Engineer: The binder covers a mostly helical surface near the C-terminus of a Vibrio Fido domain-containing protein, where aspartates border a hydrophobic patch.

The target sequence is: MISLSIDDVVTIHDSILETERGAAGYHGDDRLGGALGRIDNQIQYNGLDDVFDIAAWYVEAIAMGHCFADANKRTALASALTFLEWNDISIEEDERLASVVEDLVKRNIDRNDLADVFSSLSIL

The starting minibinder, 93 residues long, is: MSDSEFRRRLRRLLLAFAERTDDPTAKVVIYMKAMRGLGASAEYIVKFARLLALVKGIDLSSYSDEELEALIDRAETADEDELRAIVEEIKRR

The two are predicted to dock like this:
Amino acid sequence: MISLSIDDVVTIHDSILETERGAAGYHGDDRLGGALGRIDNQIQYNGLDDVFDIAAWYVEAIAMGHCFADANKRTALASALTFLEWNDISIEEDERLASVVEDLVKRNIDRNDLADVFSSLSIL
Amino acid sequence: MSDSEFRRRLRRLLLAFAERTDDPTAKVVIYMKAMRGLGASAEYIVKFARLLALVKGIDLSSYSDEELEALIDRAETADEDELRAIVEEIKRR
Repeated sequence: MISLSIDDVVTIHDSILETERGAAGYHGDDRLGGALGRIDNQIQYNGLDDVFDIAAWYVEAIAMGHCFADANKRTALASALTFLEWNDISIEEDERLASVVEDLVKRNIDRNDLADVFSSLSIL
Repeated sequence: MSDSEFRRRLRRLLLAFAERTDDPTAKVVIYMKAMRGLGASAEYIVKFARLLALVKGIDLSSYSDEELEALIDRAETADEDELRAIVEEIKRR
């Protein structure tokens, strides 16, 4: 299984800001590294092995972790889809899927709900 | 059944049906049928049908939850002709 690194997420964030509006800014490796480290611990020690669950963990951690000045939700989605793609799961990114991430941030859905959406989209 | 096992079984059922159509509305109906076949509650299926429809650009906002539950019940035992009829009903709404 291929996991996201700090550099992967920062690269994705910076790529988004090259083509979209947003304030540059990164709040440092401690915040993002802590979030990714917690996910790695879940994978390594707590039986987190479903790629769709892991992808949803990335979305939650990045979108709600305030790792960047701007584009946290967009970075979170792109990072999760990149993780899935590296693990042989392709899902097209589009504006409607971004709305589901917004629902997670607003707590209208939970992480398990998002994992099920990713799983269904990978086939349908 | 655990959430992981439910997801694995759902994926197998969706694979068996999804290659039969490119129609986004039919995909939502197949999703409802598959989840019901695995014993998911109507409330849970309605929630996820609305999420999937949103991502697929299908407007289900004119349906009440009770109306969607009725569609789910019909889809559960529907053959191919009945599923097609449900799909066309949704498109006309």

Analyst: Its first three helices meet that surface. Every structure and binding outcome here comes from a prediction model, not from measurement.

Engineer: Is the binder's R7Y variant predicted to bind better than the start?

Analyst: No, predicted worse. R7, on helix 1, forms salt bridges with target D50, D53 and D116 and hydrogen-bonds to N112. The variant has no reliable pose, but neutral tyrosine probably leaves that acidic cluster without its countercharge.

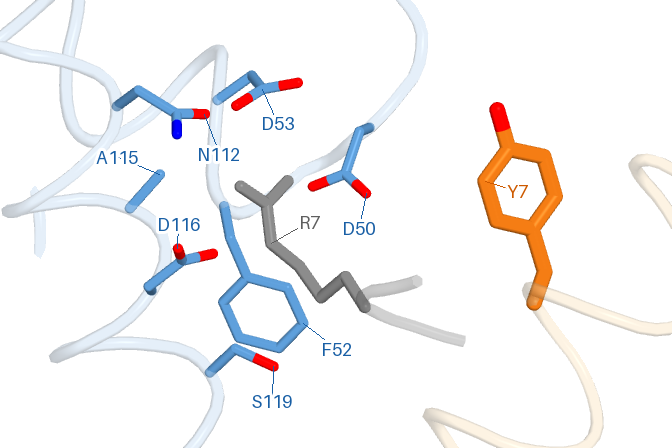
R7Y overlaid on the earlier pose near target D50, D53 and D116, with the old side chain gray, the new one orange and target residues blue. Here and below, any dashes link polar atoms that lie close in one sampled model; a bond that most other predictions lack is treated as absent in the text.

Engineer: Judge the L15I variant: does binding drop?

Analyst: No, predicted binding holds steady, so the start remains the running best. L15, on helix 1, rests against target I123. Isoleucine's placement is uncertain, though it plausibly offers a similar hydrophobic surface.

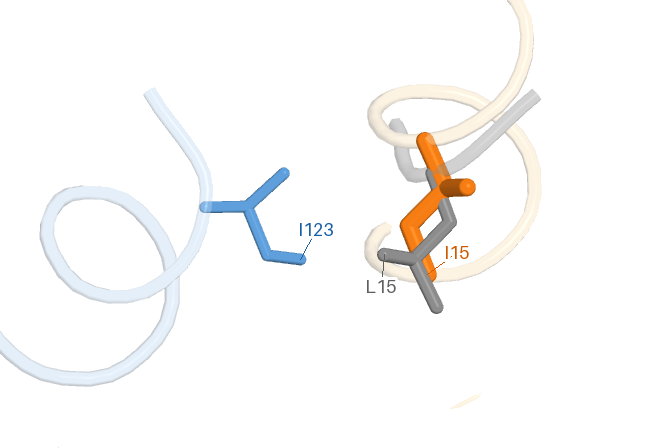
L15I beside target I123.

Engineer: Suppose K56E were present. Would this become a poorer binder?

Analyst: Yes, a poorer one in the prediction. K56, on helix 3, lies against target L124 and hydrogen-bonds to its backbone. Glutamate cannot be placed with confidence, but it lacks lysine's hydrogen-bond donor, which may explain the loss.

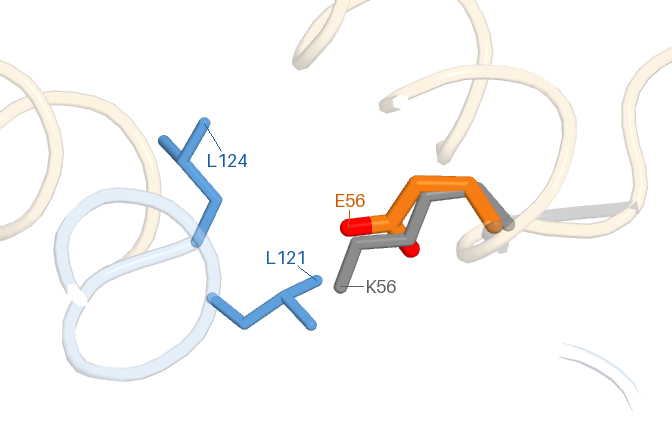
K56E overlaid on the earlier pose, with target L121 and L124.

Engineer: With R11T, does the binder become less sticky?

Analyst: Yes, it is predicted to be less sticky. From helix 1, R11 touches target F52 and I123 and hydrogen-bonds to S119 and S122. The new pose is uncertain, but threonine is probably too short to span those partners.

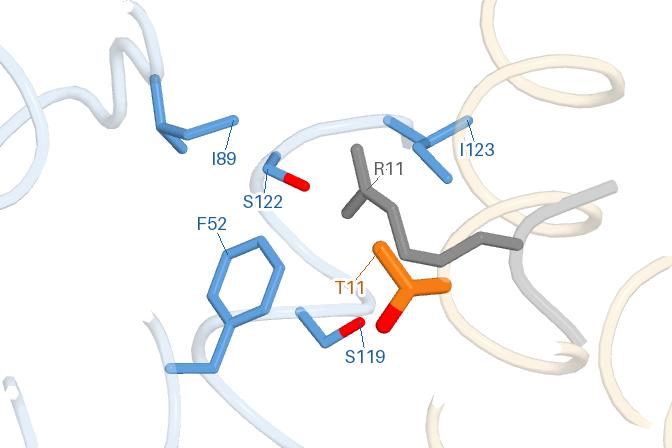
R11T overlaid on the earlier pose, with target F52, S119, S122 and I123.

Engineer: How would L52K change the interaction?

Analyst: It is expected to weaken it. L52, on helix 3, sits against target L124. No dependable pose emerges, though a charge would presumably be costly at this nonpolar contact.

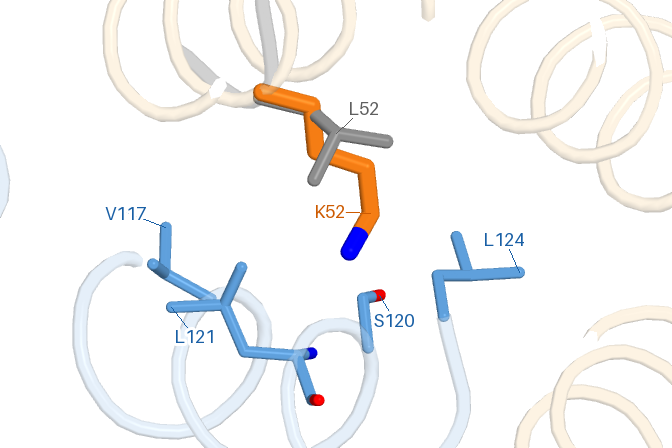
L52K overlaid on the earlier pose, with target V117, L121 and L124.

Engineer: Is F17I/Y44T predicted to be the better binder?

Analyst: Yes, predicted far better, and it becomes the running best. Position 17, on helix 1, has no lasting target contact before or after. On helix 3, Y44 hydrogen-bonds to target D116, whereas T44 makes no consistent contact. The contacts don't explain the gain, and this variant alone cannot separate the mutations.

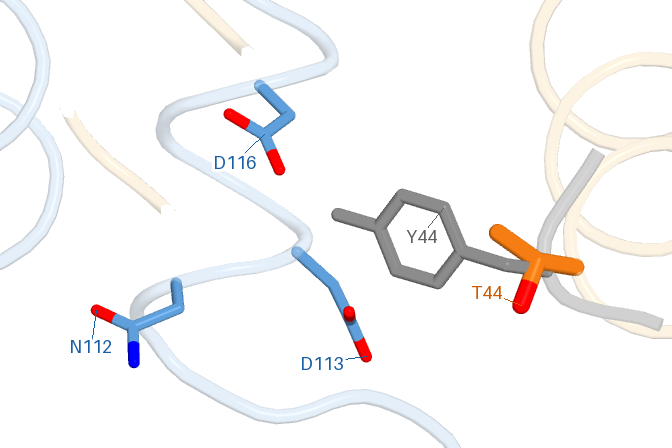
Y44T near target N112, D113 and D116.

Engineer: Judge T44Y on that new background: does binding drop?

Analyst: Yes, predicted binding drops sharply, although tyrosine regains its hydrogen bond to target D116. Since I17 stays, this isolates position 44 as important. Perhaps the bulky ring disturbs the fit by more than the bond repays. T44 is kept.

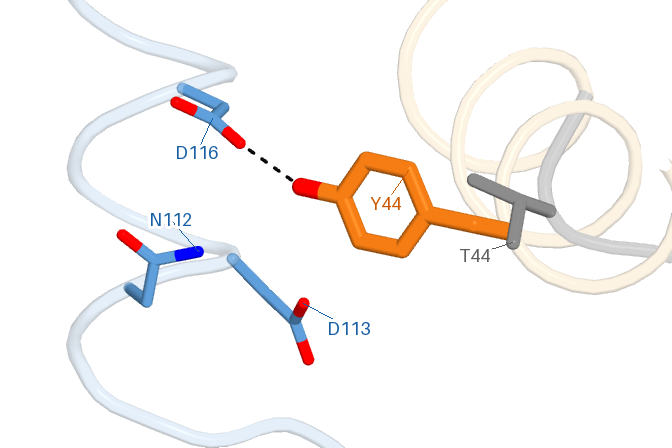
T44Y near target N112, D113 and D116.

Engineer: Would L14H make this a poorer binder?

Analyst: Yes, a far poorer one as modelled. L14, on helix 1, nestles against target I123 and L124. Histidine's position is unresolved, but its polar ring likely suits those greasy side chains poorly.

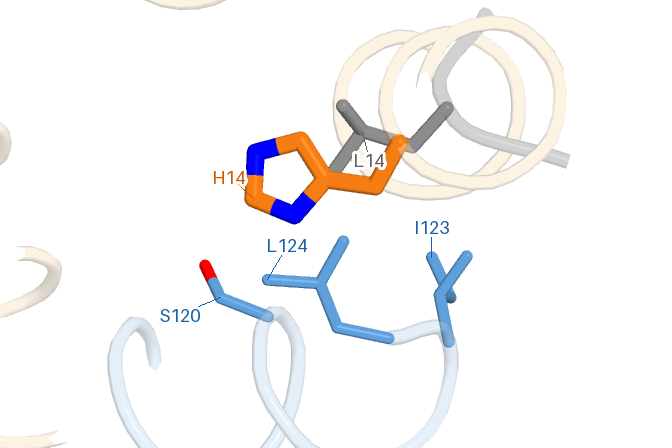
L14H with target S120, I123 and L124.

Engineer: With Y31R, does the binder become less sticky?

Analyst: Yes, much less sticky, by prediction. Y31, on helix 2, lies against target S120 and L124. With no trustworthy pose for the variant, I can only infer that flexible, charged arginine is a poor substitute for the aromatic surface.

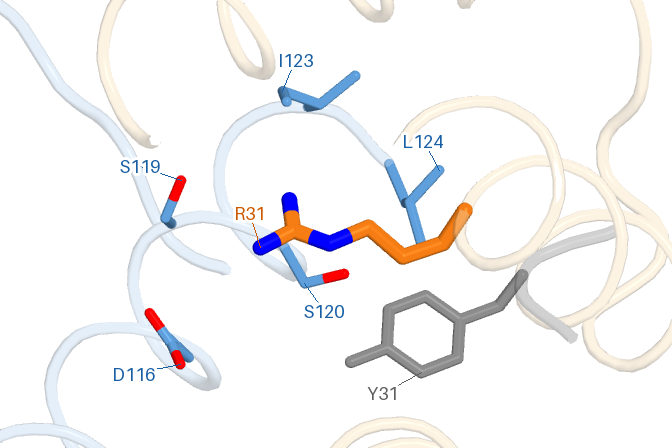
Y31R with target D116, S120 and L124.

Engineer: How would K47E change the interaction?

Analyst: It is predicted to weaken it greatly. K47, on helix 3, forms a salt bridge with target D113. The new arrangement is uncertain, but reversing the charge probably turns attraction into repulsion.

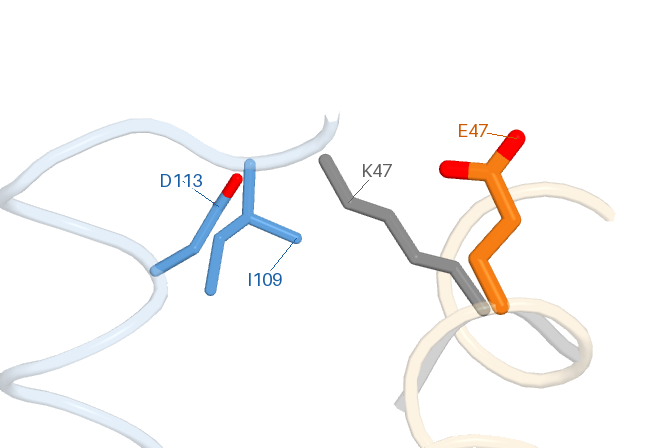
K47E overlaid on the earlier pose, with target I109 and D113.

Engineer: Is L14Q predicted to be the better binder?

Analyst: No, predicted far worse, with no reliable pose. Glutamine is flexible but, like histidine, polar, which suggests that target I123 and L124 favor leucine's hydrocarbon surface.

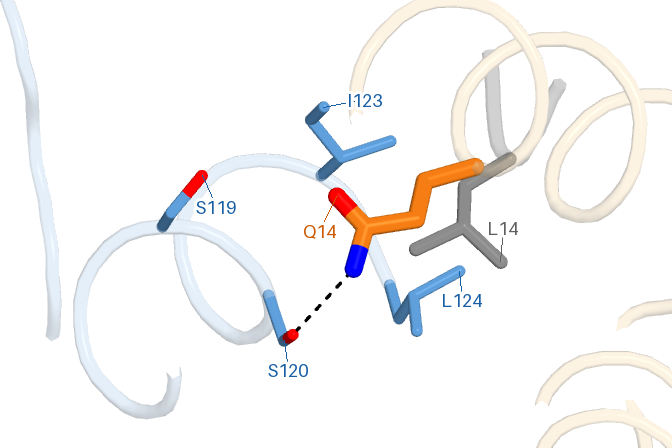
L14Q with target S119, S120, I123 and L124.

Engineer: Judge L15P/L51K: does binding drop?

Analyst: Yes, computed binding drops steeply. L15 meets target I123, while L51, on helix 3, covers target I109 and V117. Neither replacement can be placed reliably. Proline may distort helix 1, and lysine may bury a charge, but the blame cannot be assigned to either alone.

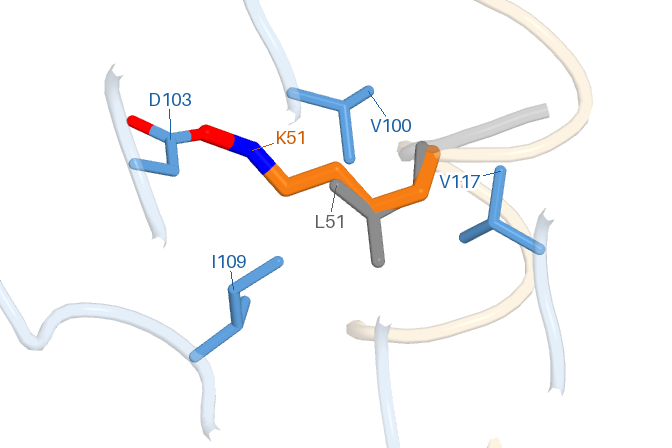
L51K with target V100, D103, I109 and V117.

Engineer: Suppose R7K were present. Would the binder be poorer?

Analyst: Yes, predicted far poorer. Lysine keeps the salt bridges to target D53 and D116 but loses the one to D50, along with packing against A115 and S119. Elsewhere, binder A18 and K47 gain packing, while Y31, F48 and V55 lose some contact. Charge alone seems insufficient: arginine's longer reach and broad tip may be needed to span the cluster.

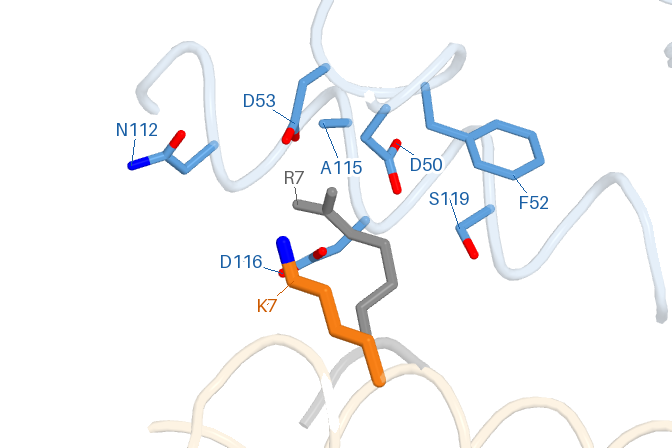
R7K with target D50, D53, A115, D116 and S119.

Engineer: With L14I, does the binder become less sticky?

Analyst: Yes, far less sticky in the prediction. Isoleucine still touches target I123 but loses leucine's contact with L124. Both are hydrophobic, so shape apparently matters here as well: isoleucine branches closer to the backbone.

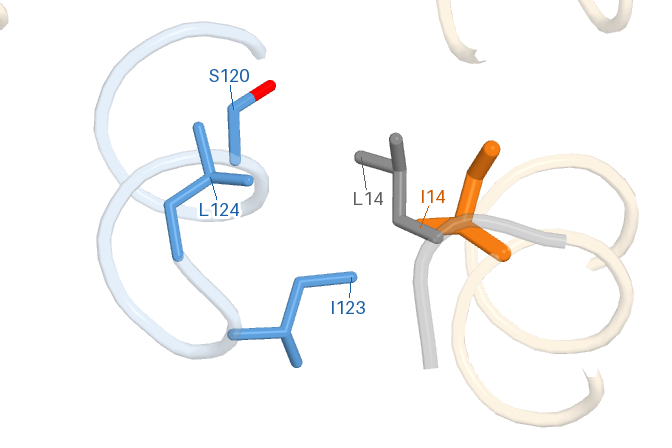
L14I with target S120, I123 and L124.

Engineer: How would K27I change the interaction?

Analyst: It is expected to weaken it severely. K27, on helix 2, leans on target L124 and hydrogen-bonds to its backbone. The variant's pose is unclear, but isoleucine's side chain cannot make that bond, which probably loosens the hold on the target's last residue.

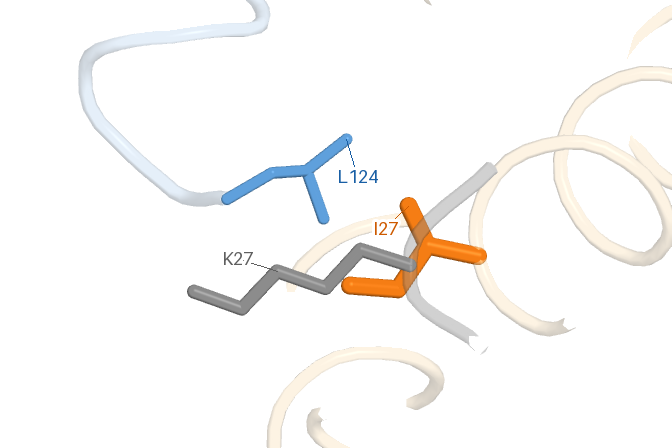
K27I beside target L124.

Engineer: Is F48K predicted to be the better binder?

Analyst: Yes, predicted better, so it joins F17I/Y44T in the running best. On helix 3, F48 presses against target D113, D116 and V117. Lysine forms salt bridges with D113 and D116 and still rests against D116, likely a better match for this acidic spot. Binder D3 and S4 also gain contacts with target N112 and D50, respectively, while binder L52 leaves target L124 and binder V55 loses its backbone hydrogen bond to target R96.

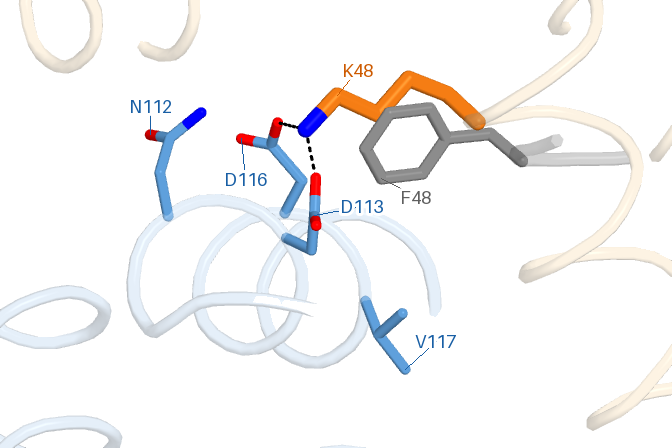
F48K with target D113, D116 and V117.

Engineer: Judge L15E: does binding drop?

Analyst: No, predicted binding climbs, and the mutation is kept. In the running best, L15 only grazes target I123, whereas glutamate settles against it. Meanwhile, binder R11 loses its contact with I123, and binder K48 loses its salt bridge to target D113 and its packing against D116. The contacts don't fully explain the gain; perhaps a polar tip suits the rim of the interface.

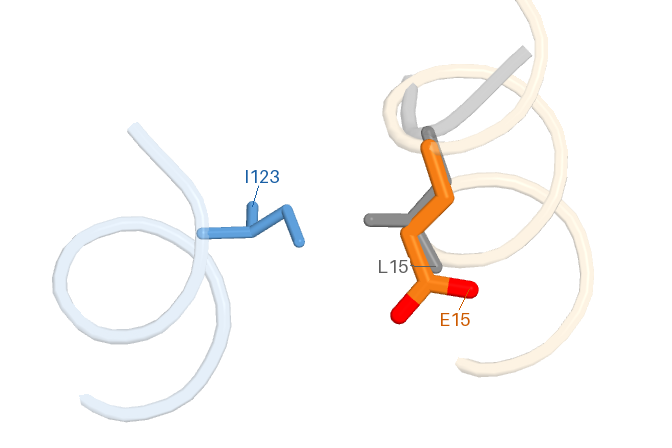
L15E beside target I123.

Engineer: Which design comes out best overall?

Analyst: The one carrying L15E/F17I/Y44T/F48K. It is predicted to bind far better than the start, with a confidently modelled interface.

Its sequence is: MSDSEFRRRLRRLLEAIAERTDDPTAKVVIYMKAMRGLGASAETIVKKARLLALVKGIDLSSYSDEELEALIDRAETADEDELRAIVEEIKRR

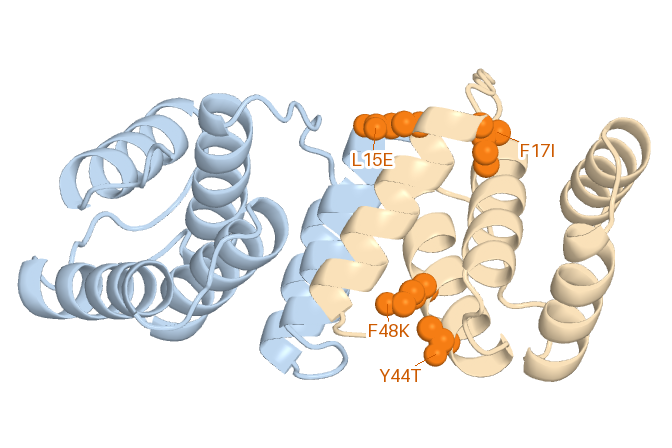
The final complex, with the target pale blue, the binder pale orange and the L15E/F17I/Y44T/F48K side chains as orange spheres.

Engineer: What does this target want from a binder?

Analyst: The predictions favor positive charge facing its aspartates: arginine at binder position 7 for target D50, D53 and D116, and lysines at 47 and 48 for D113 and D116. Binder R11 supplies a long hydrogen-bond donor for target S119 and S122, and binder K27 and K56 hold the backbone of target L124.

On the hydrophobic patch, they favor leucine at binder position 14 and tyrosine at 31 around target I123 and L124, with binder L51 and V55 covering the area around target V117. Threonine does better than tyrosine at 44, and glutamate better than leucine at 15. I17 is carried along without proven benefit.

They argue against glutamate at 47 or 56, positive charge at 31 or 52, and polar or differently branched side chains at 14. Even conservative swaps, such as R7K and L14I, can cost much of the predicted binding.